# An antibody Fv against ribonuclease P protein component

The target is the ribonuclease P protein component from the unclassified Parcubacteria group.

Target sequence: MLPKPHRLNRSKDISHVFQKGRSFFTKILGFKVVKNHLGVSRFGIITSIKVEKRATKRNKIKRRIREIIRLKLPDIKEGYDFLIIALPPIVDKNYQEISETIHQILQKLKLLNK

Starting Fv, numbered sequentially along each chain: VH: QVQLQESGPGLVKPSETLSLTCTVSGGSVTTEYVLWGWIRQPPGKGLEWIGSILSGEAISYNPSLKSRVTISVDTSKNQFSLKMNSMTAADTAVYYCARWDQLYDEESGRYYPFVVAYWGQGTLVTVSS VL: QSALTQPPSVSGAPGQRVAISCTGSSANTEFGESVHWYQQLPRTAPKLLIYGNSIRASGVPDRFSGSQSGTSASLVITGLQPEDEADYFCQSLHILKFVIVFGTGTKVTVL

The predicted pose of the binder on its target:
Amino acid sequence: MLPKPHRLNRSKDISHVFQKGRSFFTKILGFKVVKNHLGVSRFGIITSIKVEKRATKRNKIKRRIREIIRLKLPDIKEGYDFLIIALPPIVDKNYQEISETIHQILQKLKLLNK
Amino acid sequence: QVQLQESGPGLVKPSETLSLTCTVSGGSVTTEYVLWGWIRQPPGKGLEWIGSILSGEAISYNPSLKSRVTISVDTSKNQFSLKMNSMTAADTAVYYCARWDQLYDEESGRYYPFVVAYWGQGTLVTVSS
Amino acid sequence: QSALTQPPSVSGAPGQRVAISCTGSSANTEFGESVHWYQQLPRTAPKLLIYGNSIRASGVPDRFSGSQSGTSASLVITGLQPEDEADYFCQSLHILKFVIVFGTGTKVTVL
Repeated sequence: MLPKPHRLNRSKDISHVFQKGRSFFTKILGFKVVKNHLGVSRFGIITSIKVEKRATKRNKIKRRIREIIRLKLPDIKEGYDFLIIALPPIVDKNYQEISETIHQILQKLKLLNK
Repeated sequence: QVQLQESGPGLVKPSETLSLTCTVSGGSVTTEYVLWGWIRQPPGKGLEWIGSILSGEAISYNPSLKSRVTISVDTSKNQFSLKMNSMTAADTAVYYCARWDQLYDEESGRYYPFVVAYWGQGTLVTVSS
Repeated sequence: QSALTQPPSVSGAPGQRVAISCTGSSANTEFGESVHWYQQLPRTAPKLLIYGNSIRASGVPDRFSGSQSGTSASLVITGLQPEDEADYFCQSLHILKFVIVFGTGTKVTVL
């Protein structure tokens, strides 16, 4: 699970990322990202009933995405609020496929430390 | 350059199924990070999104049409298609196939997703007995 | 909810300024994406005019400009020309529902 300082969960903060964030989308997930002023990056994961009707399976998808992000934290630029939006095809993808997709999006958005 | 061309019948009887195909040239229907989809315009009226598919897999439909619409991709023919069941006179429209891109702007350093970058020429479909 | 609201028509004389609004409901503030604009000349397919609220597509004259504030976006044409007589549509994405939404359309008439 993500460390507590890296969690994005307040509705006003989530709304701000939706309204102001820059984005990129793939077939399995999309990102919305906006700079914050906190010195740490925070992550929210959104999985709708369009992706999976059963809450227990939606939570499994969220946990997998959180674990991938947790392992990538040292490589991700700090000071950003992220929304990670799952799309329906993610249910058929394995860990490596999701991990590679997240990495590609971070590259596209120039959010990796170099 | 990518070009899109609609094909299919111009006349459909009430209650029957519309079947349209969009042929893609100058590019691949498997192109990543783009939407392929359909937009319609009733005579003298506005544009209505019917549905689209992101990178050949992530399908989304207009909720008002979802129950009677199917979009599919045929990679071997470099085509994507629309089927719409239970046609009525209200479905008379020009039907466009389209590609939405995620456009990059160097000044802002941002991608702007789902901009219709390519439109087909449109095909009029009339629903009449 | 299924469309962005635009005025049905606006008009101006050559050389004048016209503005077209594109307005979502309060629920539409959750679009999460910028507004794009398309010009549709008579009997033709629409074409991209402005994307990302304010970025002109290639070949679009600088008399076309766009902006966004709150739940509303605006397209402004300054120095109106006869060839600007067309229908104009805004478009956005509702990010949570992954639904593409077009505006109701505005006919620009050059007097």

All structures and binding effects described here were predicted by computation, not measured in a laboratory.

## CDR-L1, CDR-H2 and their neighbors

Step 1 made light-chain Glu33→Arg/Leu96→Ser in the starting design. Glu33 had a hydrogen bond to target Ser23 and a salt bridge to target Lys32, while Leu96 lay against target Phe18. Predicted affinity decreased sharply. The variant could not be placed reliably on the target. Putting a positive charge beside a lysine was a plausible cause, though the loss of the leucine may have contributed.

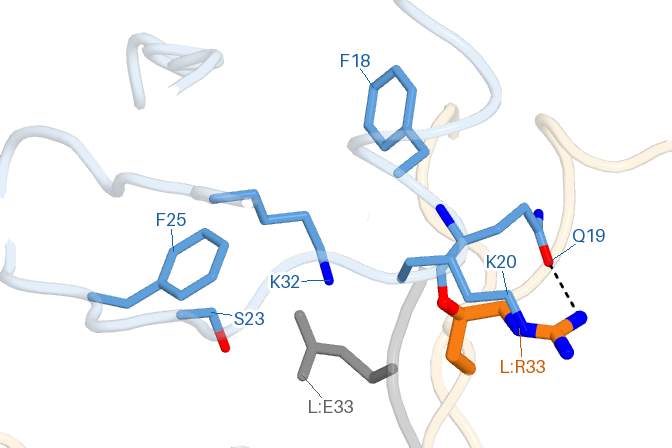
Light-chain Glu33→Arg near target Ser23 and Lys32, with the old side chain gray, the new one orange and target residues blue. Throughout, dashed lines are the polar contacts of just the one model drawn; the text goes by what most predictions agree on, which may be fewer bonds.

Step 2 tried heavy-chain Leu35→Met/Leu54→Phe/Trp100→Ala. Only Leu54, in CDR-H2, had consistently touched the target, at Thr26 and Lys27. The predicted effect was positive, and this variant became the running best. Phe54 kept those contacts and added target Phe25 and Leu87, although light-chain Lys97 lost its backbone hydrogen bond to target Lys50. The ring probably covered the hydrophobic surface more fully. Met35 and Ala100 stayed out of contact but could have helped by reshaping the loops.

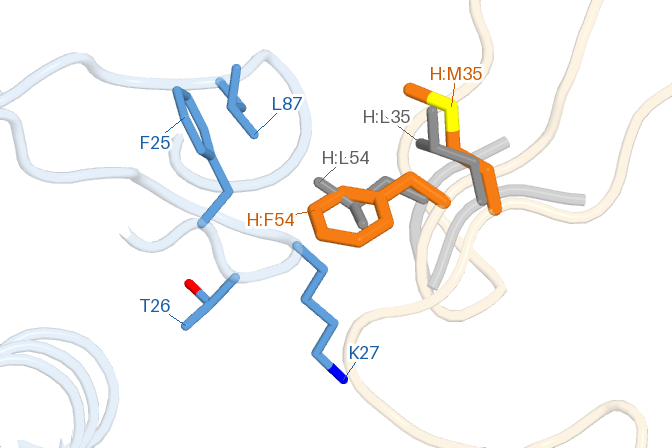
Heavy-chain Leu35→Met/Leu54→Phe with target Phe25, Thr26, Lys27 and Leu87.

Step 3 combined heavy-chain Phe54→Ile/Glu57→Trp/Pro113→Leu with light-chain Leu96→Met. Phe54 covered the patch just described, and Glu57 formed salt bridges with target Lys27 and Lys93. Pro113 rested on target Phe25, and Leu96 on target Phe18. This variant was expected to be a much weaker binder. No dependable model of the complex emerged. Removing an aromatic ring, a well-paired charge and a loop-stiffening proline together left several possible explanations.

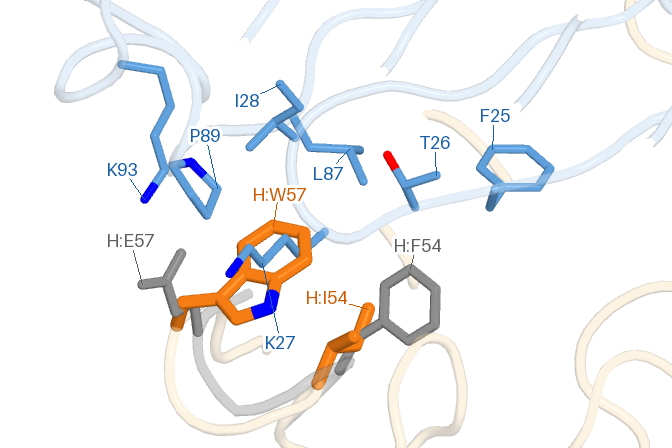
Heavy-chain Phe54→Ile/Glu57→Trp laid onto the earlier design's pose, near target Phe25, Lys27 and Lys93.

Step 4 paired heavy-chain Ala58→Tyr with light-chain Thr29→Val. Ala58 touched target Pro89, and Thr29 only grazed target Gln19. Predicted affinity increased, so both replacements joined the running best. Tyr58 spread across target Leu87, Pro88 and Pro89, while heavy-chain Glu57 lost contact with Pro89 and light-chain Lys97 regained its bond to target Lys50. Aromatic faces sit well against proline rings, which made the tyrosine the likelier contributor. Val29 remained peripheral.

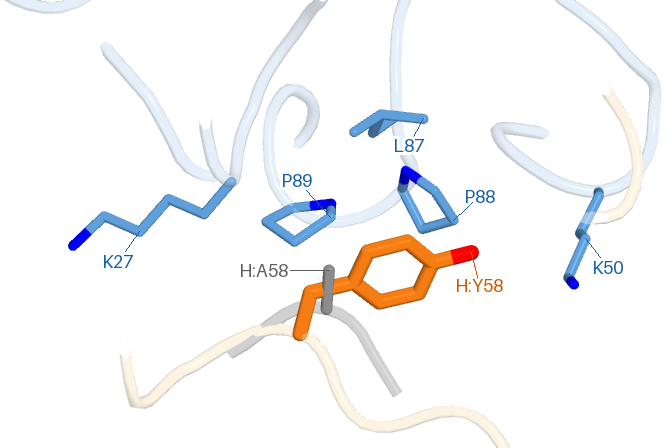
Heavy-chain Ala58→Tyr beside target Leu87, Pro88 and Pro89.

## The heavy chain around target Phe24

Step 5 introduced heavy-chain Tyr104→Trp/Tyr111→Arg and light-chain Glu30→Asp/Phe31→His. In CDR-H3, Tyr104 brushed target Lys110, and Tyr111 lay against target Phe24 and Lys108. In CDR-L1, Glu30 had a backbone hydrogen bond to target Gln19, and Phe31 touched target Phe18. The predicted effect was strongly negative. Arg111 kept Phe24 but lost Lys108, perhaps through charge repulsion. Trp104 made no lasting contact, and Asp30 and His31 only skimmed Phe18. Heavy-chain Arg110 also lost its hydrogen bond to the backbone of target Lys20.

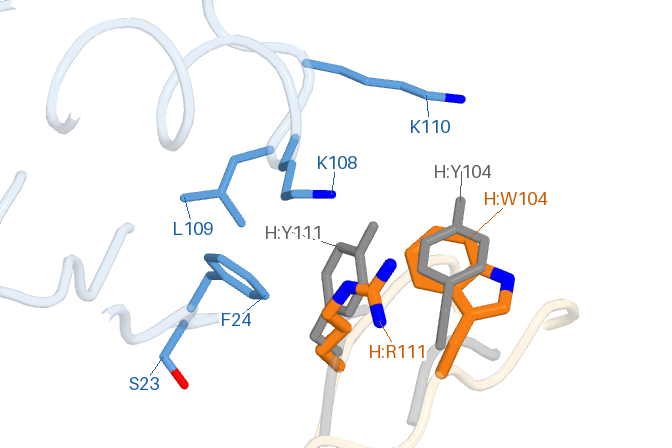
Heavy-chain Tyr104→Trp/Tyr111→Arg near target Phe24, Lys108 and Lys110.

Step 6 tested heavy-chain Tyr33→Phe/Arg110→Ser with light-chain Ile95→Tyr/Leu96→Asp. Tyr33, in CDR-H1, covered target Phe24 and Thr26 and hydrogen-bonded to target Gln104. Arg110 engaged target Lys20 and Arg22. Ile95 met target Phe18, Phe25 and Lys32, and Leu96 shared Phe18. The result was expected to be a weaker binder. Phe33 kept its packing and reached target Lys108, but had no hydroxyl for Gln104. Ser110 hardly reached Arg22, Tyr95 traded Phe25 and Lys32 for target Ile85, and Asp96 left Phe18 for a faint contact with target Lys50. The cost may have been spread over these losses.

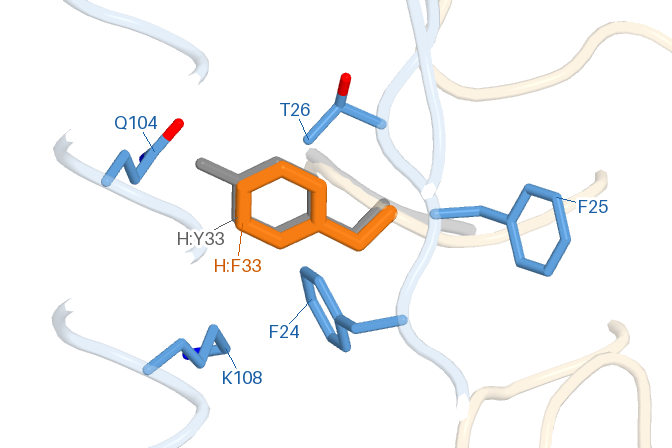
Heavy-chain Tyr33→Phe with target Phe24, Thr26, Gln104 and Lys108.

Step 7 made heavy-chain Phe54→Ala/Ser55→Pro/Tyr104→Thr/Tyr111→Leu. Phe54 spanned target Phe25 to Lys27, and Ser55 also touched Lys27. Tyr104 lay at the edge near target Lys110, with Tyr111 against target Phe24 and Lys108. Predicted affinity decreased greatly, and the binding position became uncertain. Stripping aromatic rings from both CDR-H2 and CDR-H3 probably removed too much packing surface, and the proline may have distorted CDR-H2.

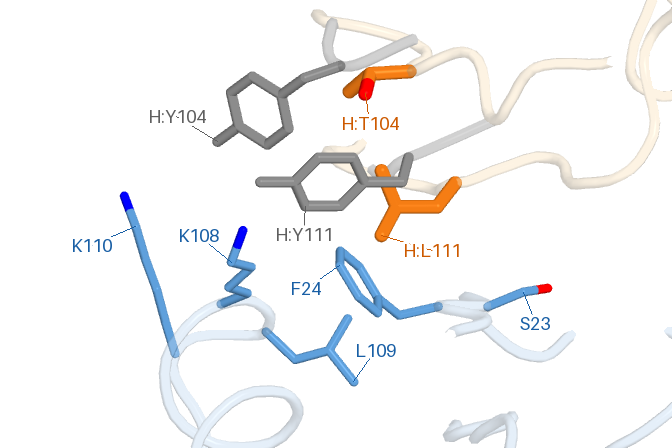
Heavy-chain Tyr104→Thr/Tyr111→Leu near target Phe24, Lys108 and Lys110.

Step 8 joined heavy-chain Tyr33→Gly to light-chain Lys97→Asp. Tyr33 contacted target Phe24, Thr26 and Gln104, while Lys97 bonded to target Lys50 through its backbone. The predicted effect was negative. Gly33 had only a slight contact with target Phe25, and heavy-chain Arg110 lost its bond to target Lys20. Asp97 kept the backbone bond and added a salt bridge to Lys50, which apparently could not make up for the missing tyrosine.

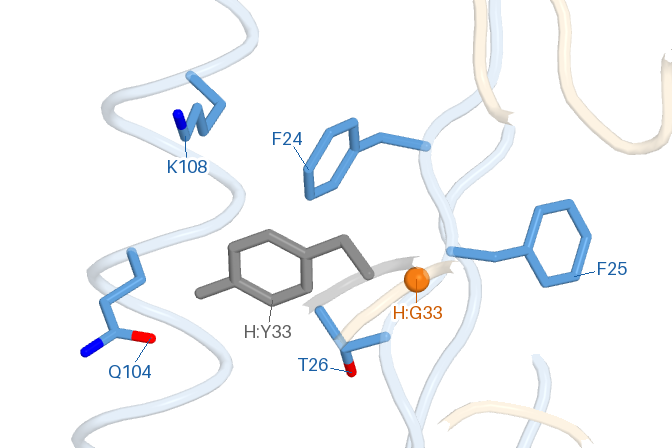
Heavy-chain Tyr33→Gly near target Phe24, Phe25, Thr26 and Gln104.

## Around target Phe25

Step 9 combined heavy-chain Phe54→Tyr with light-chain Phe31→Trp/Leu96→Tyr. Phe54 lay over target Phe25, Thr26 and Lys27, and both light-chain residues touched target Phe18. A far weaker binder was expected from this set. Tyr54 hydrogen-bonded to the Thr26 backbone and touched Lys27 and target Leu87, but left Phe25. Trp31 scarcely met Phe18, and Tyr96 moved to target Ile46 and Ser48. Heavy-chain Tyr33 lost target Phe24, and heavy-chain Tyr58 lost Leu87. The larger side chains seemed to have shifted the interface off its hydrophobic contacts.

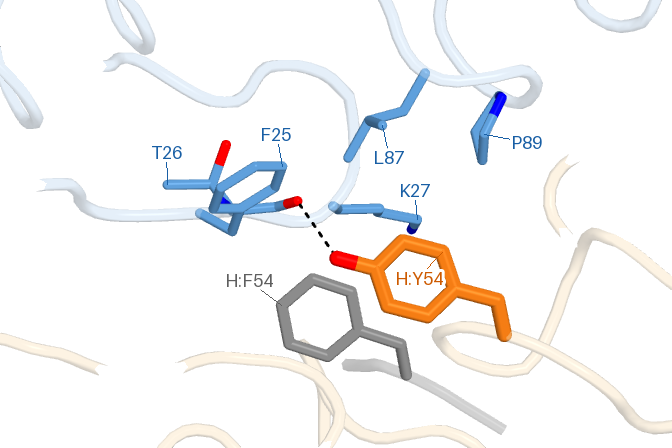
Heavy-chain Phe54→Tyr with target Phe25, Thr26, Lys27 and Leu87.

Step 10 tried heavy-chain Gln102→Ala with light-chain Lys97→Asp. Gln102, in CDR-H3, lay against target Phe24 and Phe25 and hydrogen-bonded to the Phe25 backbone. Lys97 had its backbone bond to target Lys50. Predicted affinity decreased steeply. Ala102 lost the glutamine's contacts, and Asp97 exchanged the backbone bond for a salt bridge. Step 8 had carried the same aspartate with a smaller penalty, suggesting that Gln102's hold on the target strand mattered, although neither step isolated the aspartate.

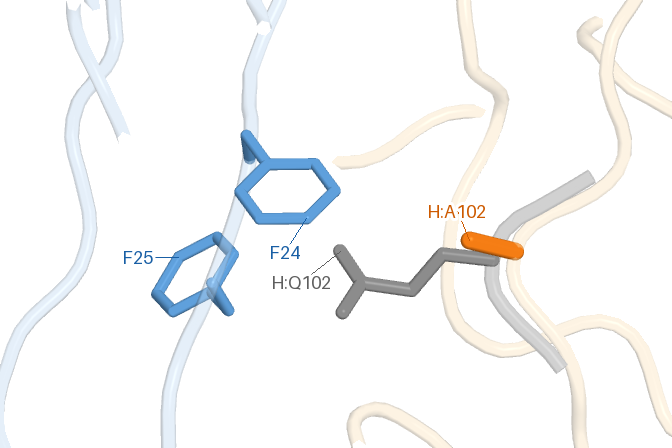
Heavy-chain Gln102→Ala beside target Phe24 and Phe25.

Step 11 made heavy-chain Tyr111→Gly/Phe114→Ile. Tyr111 had covered target Phe24 and Lys108, and Phe114 had met target Phe25. The predicted effect was heavily negative. Gly111 formed a backbone-to-backbone hydrogen bond with target Gly21, while Ile114 had no persistent contact. Heavy-chain Arg110 moved from target Lys20 and Arg22 to the backbone of target Gln19. CDR-H3 appeared to have rearranged, with the new bonds a poor substitute for aromatic packing.

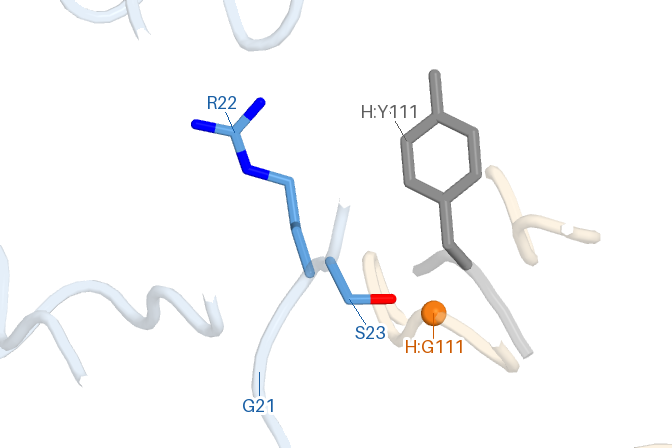
Heavy-chain Tyr111→Gly near target Gly21, Arg22 and Ser23, with the old binder laid onto the new pose.

Step 12 tested heavy-chain Tyr33→Trp/Tyr111→Ala with light-chain Leu96→His. Both tyrosines touched target Phe24, with Tyr33 also reaching target Thr26 and Gln104 and Tyr111 reaching target Lys108. Leu96 sat against target Phe18. The variant was expected to be a considerably weaker binder. Its placement was too uncertain for contacts to be read, but disturbing both of these partners of Phe24 was a plausible cause.

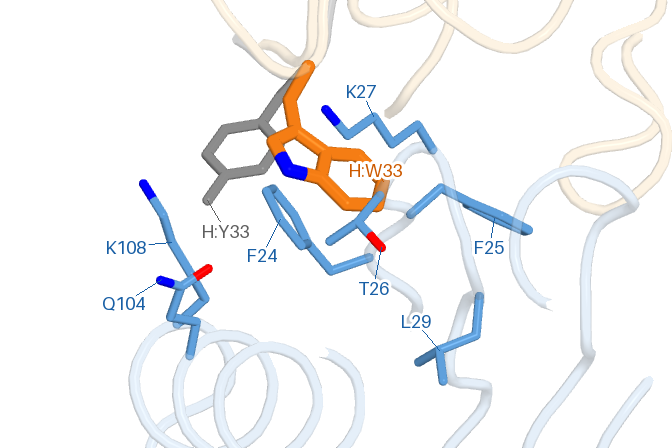
Heavy-chain Tyr33→Trp laid onto the earlier design's pose, near target Phe24, Thr26 and Gln104.

## CDR-L3 and the surrounding loops

Step 13 made light-chain Lys97→Gln/Phe98→Ile. Lys97 had its backbone bond to target Lys50, and Phe98 lay on target Phe25 and Leu87. Predicted affinity was essentially unchanged, and the running best stayed as it was. Gln97 leaned against Lys50 without the hydrogen bond, Ile98 kept the phenylalanine's partners, and light-chain Leu96 gained target Ile85. Position 98 seemed to need hydrophobic contact but not necessarily a ring.

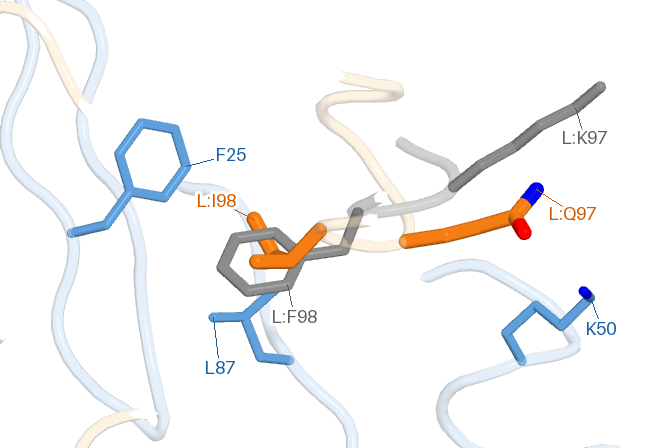
Light-chain Lys97→Gln/Phe98→Ile with target Phe25, Lys50 and Leu87.

Step 14 paired heavy-chain Tyr33→Ile with light-chain Glu30→Ser. Tyr33 contacted target Phe24, Thr26 and Gln104, and Glu30 had its backbone bond to target Gln19. Predicted affinity decreased. Ile33 retained only Thr26, and Ser30 lost contact. Heavy-chain Glu32 gained a salt bridge to target Lys27, but heavy-chain Glu57 lost its bridge to target Lys93, and heavy-chain Phe54 slid from target Phe25 and Thr26 toward Leu87. Tyr33 may therefore have helped position CDR-H2.

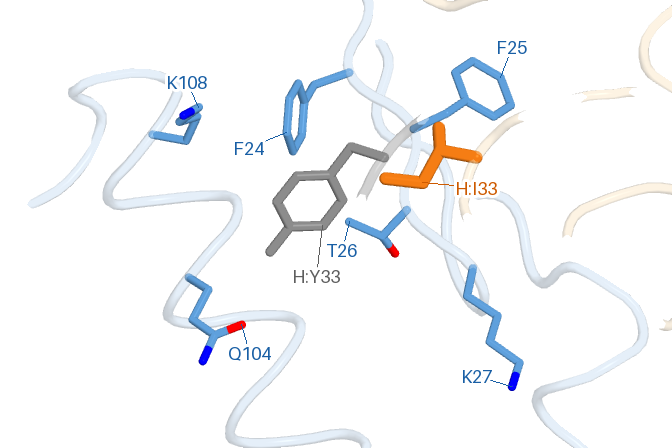
Heavy-chain Tyr33→Ile near target Phe24, Thr26, Lys27 and Gln104.

Step 15 combined heavy-chain Val29→Ile with light-chain Ser54→Thr/Leu93→Phe/Leu96→Glu. Only Leu96 had a regular target contact, with Phe18. This variant was expected to be a stronger binder and became the running best. Glu96 left Phe18 and formed a backbone hydrogen bond to target Lys50. Phe93 grazed target Phe25, while Ile29 and Thr54 stayed out of contact. Elsewhere, heavy-chain Tyr33 gained target Lys108, light-chain Gly32 made a backbone bond to target Lys32, and heavy-chain Arg110 lost its bond to target Lys20. An acid might suit the surroundings of Lys50, but no salt bridge appeared and Asp96 had been part of a decline in step 6. The gain could not be assigned to one replacement.

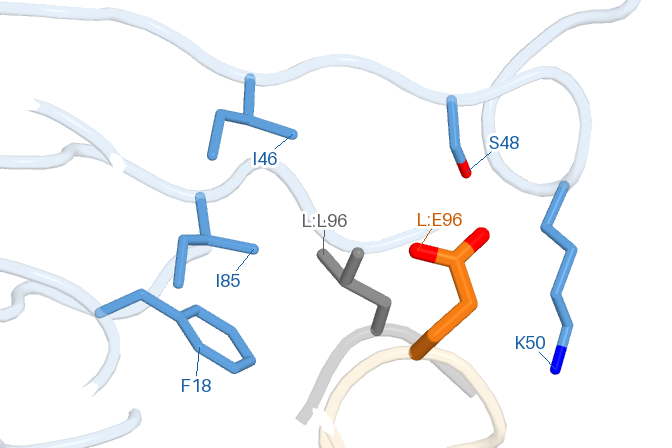
Light-chain Leu96→Glu near target Phe18, Ser48 and Lys50.

Step 16 introduced heavy-chain Phe54→Ile/Phe114→Tyr and light-chain Asn28→Asp/Phe98→Trp. All three phenylalanines touched target Phe25, with Phe54 also on target Thr26 and Lys27 and Phe98 on target Leu87. Asn28 rested against target Gln19. The predicted effect was markedly negative. Ile54 kept only a trace of contact with Lys27, while Trp98 extended onto Thr26 and Lys27. Tyr114 hydrogen-bonded to the Phe25 backbone, and Asp28 lost contact. Heavy-chain Tyr58 gave up Leu87 and target Pro88, suggesting that the smaller isoleucine and bulkier tryptophan together displaced CDR-H2.

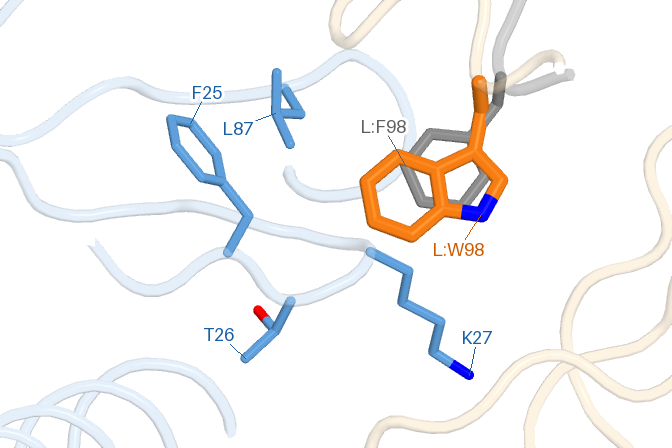
Light-chain Phe98→Trp with target Phe25, Thr26, Lys27 and Leu87, with the old binder laid onto the new pose.

## The overall best design

The design from step 15 was the best overall. It carried heavy-chain Val29→Ile/Leu35→Met/Leu54→Phe/Ala58→Tyr/Trp100→Ala and light-chain Thr29→Val/Ser54→Thr/Leu93→Phe/Leu96→Glu. It was expected to be a much stronger binder than the starting Fv, and its interface was modelled with confidence.

Final sequence: VH: QVQLQESGPGLVKPSETLSLTCTVSGGSITTEYVMWGWIRQPPGKGLEWIGSIFSGEYISYNPSLKSRVTISVDTSKNQFSLKMNSMTAADTAVYYCARADQLYDEESGRYYPFVVAYWGQGTLVTVSS VL: QSALTQPPSVSGAPGQRVAISCTGSSANVEFGESVHWYQQLPRTAPKLLIYGNTIRASGVPDRFSGSQSGTSASLVITGLQPEDEADYFCQSFHIEKFVIVFGTGTKVTVL

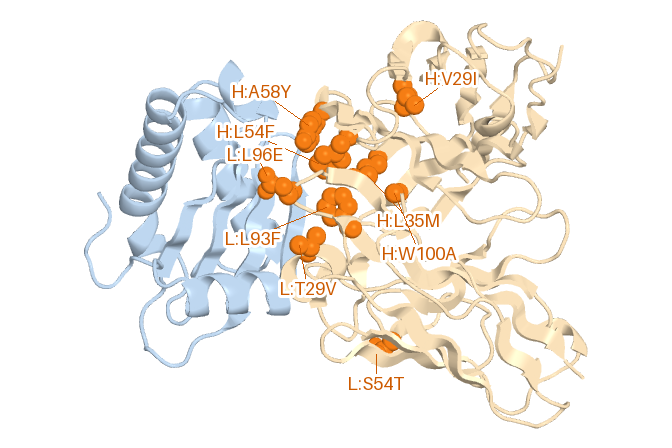
The whole final complex, with the target pale blue, the binder pale orange and side chains that differ from the start shown as orange spheres.

## What the target wanted from a binder

The predictions favored aromatic coverage of the target strand from Phe24 to Thr26. Heavy-chain Tyr33 and Tyr111 covered target Phe24 and Lys108, while heavy-chain Phe54, Pro113 and Phe114 and light-chain Ile95 and Phe98 surrounded target Phe25. Heavy-chain Gln102 supplied a polar side chain for that strand's backbone, and heavy-chain Tyr58 extended the packing across target Leu87 to Pro89. Light-chain position 98 tolerated isoleucine alongside Gln97.

Around this core, the favored design paired acids with target lysines: heavy-chain Glu57 with Lys27 and Lys93, and light-chain Glu33 with Lys32. Light-chain Glu96 and Lys97 held target Lys50 through backbone hydrogen bonds.

Replacements always came in groups, so the evidence on single positions was indirect. Still, predicted affinity decreased in every variant that replaced heavy-chain Tyr33, Phe54 or Tyr111, even with another aromatic residue at 33 or 54. The predictions also argued against shortening heavy-chain Gln102, placing arginine next to the target's lysines, crowding the core with tryptophan, or giving up hydrophobic packing for a new hydrogen bond or salt bridge at target Phe24 and Phe25.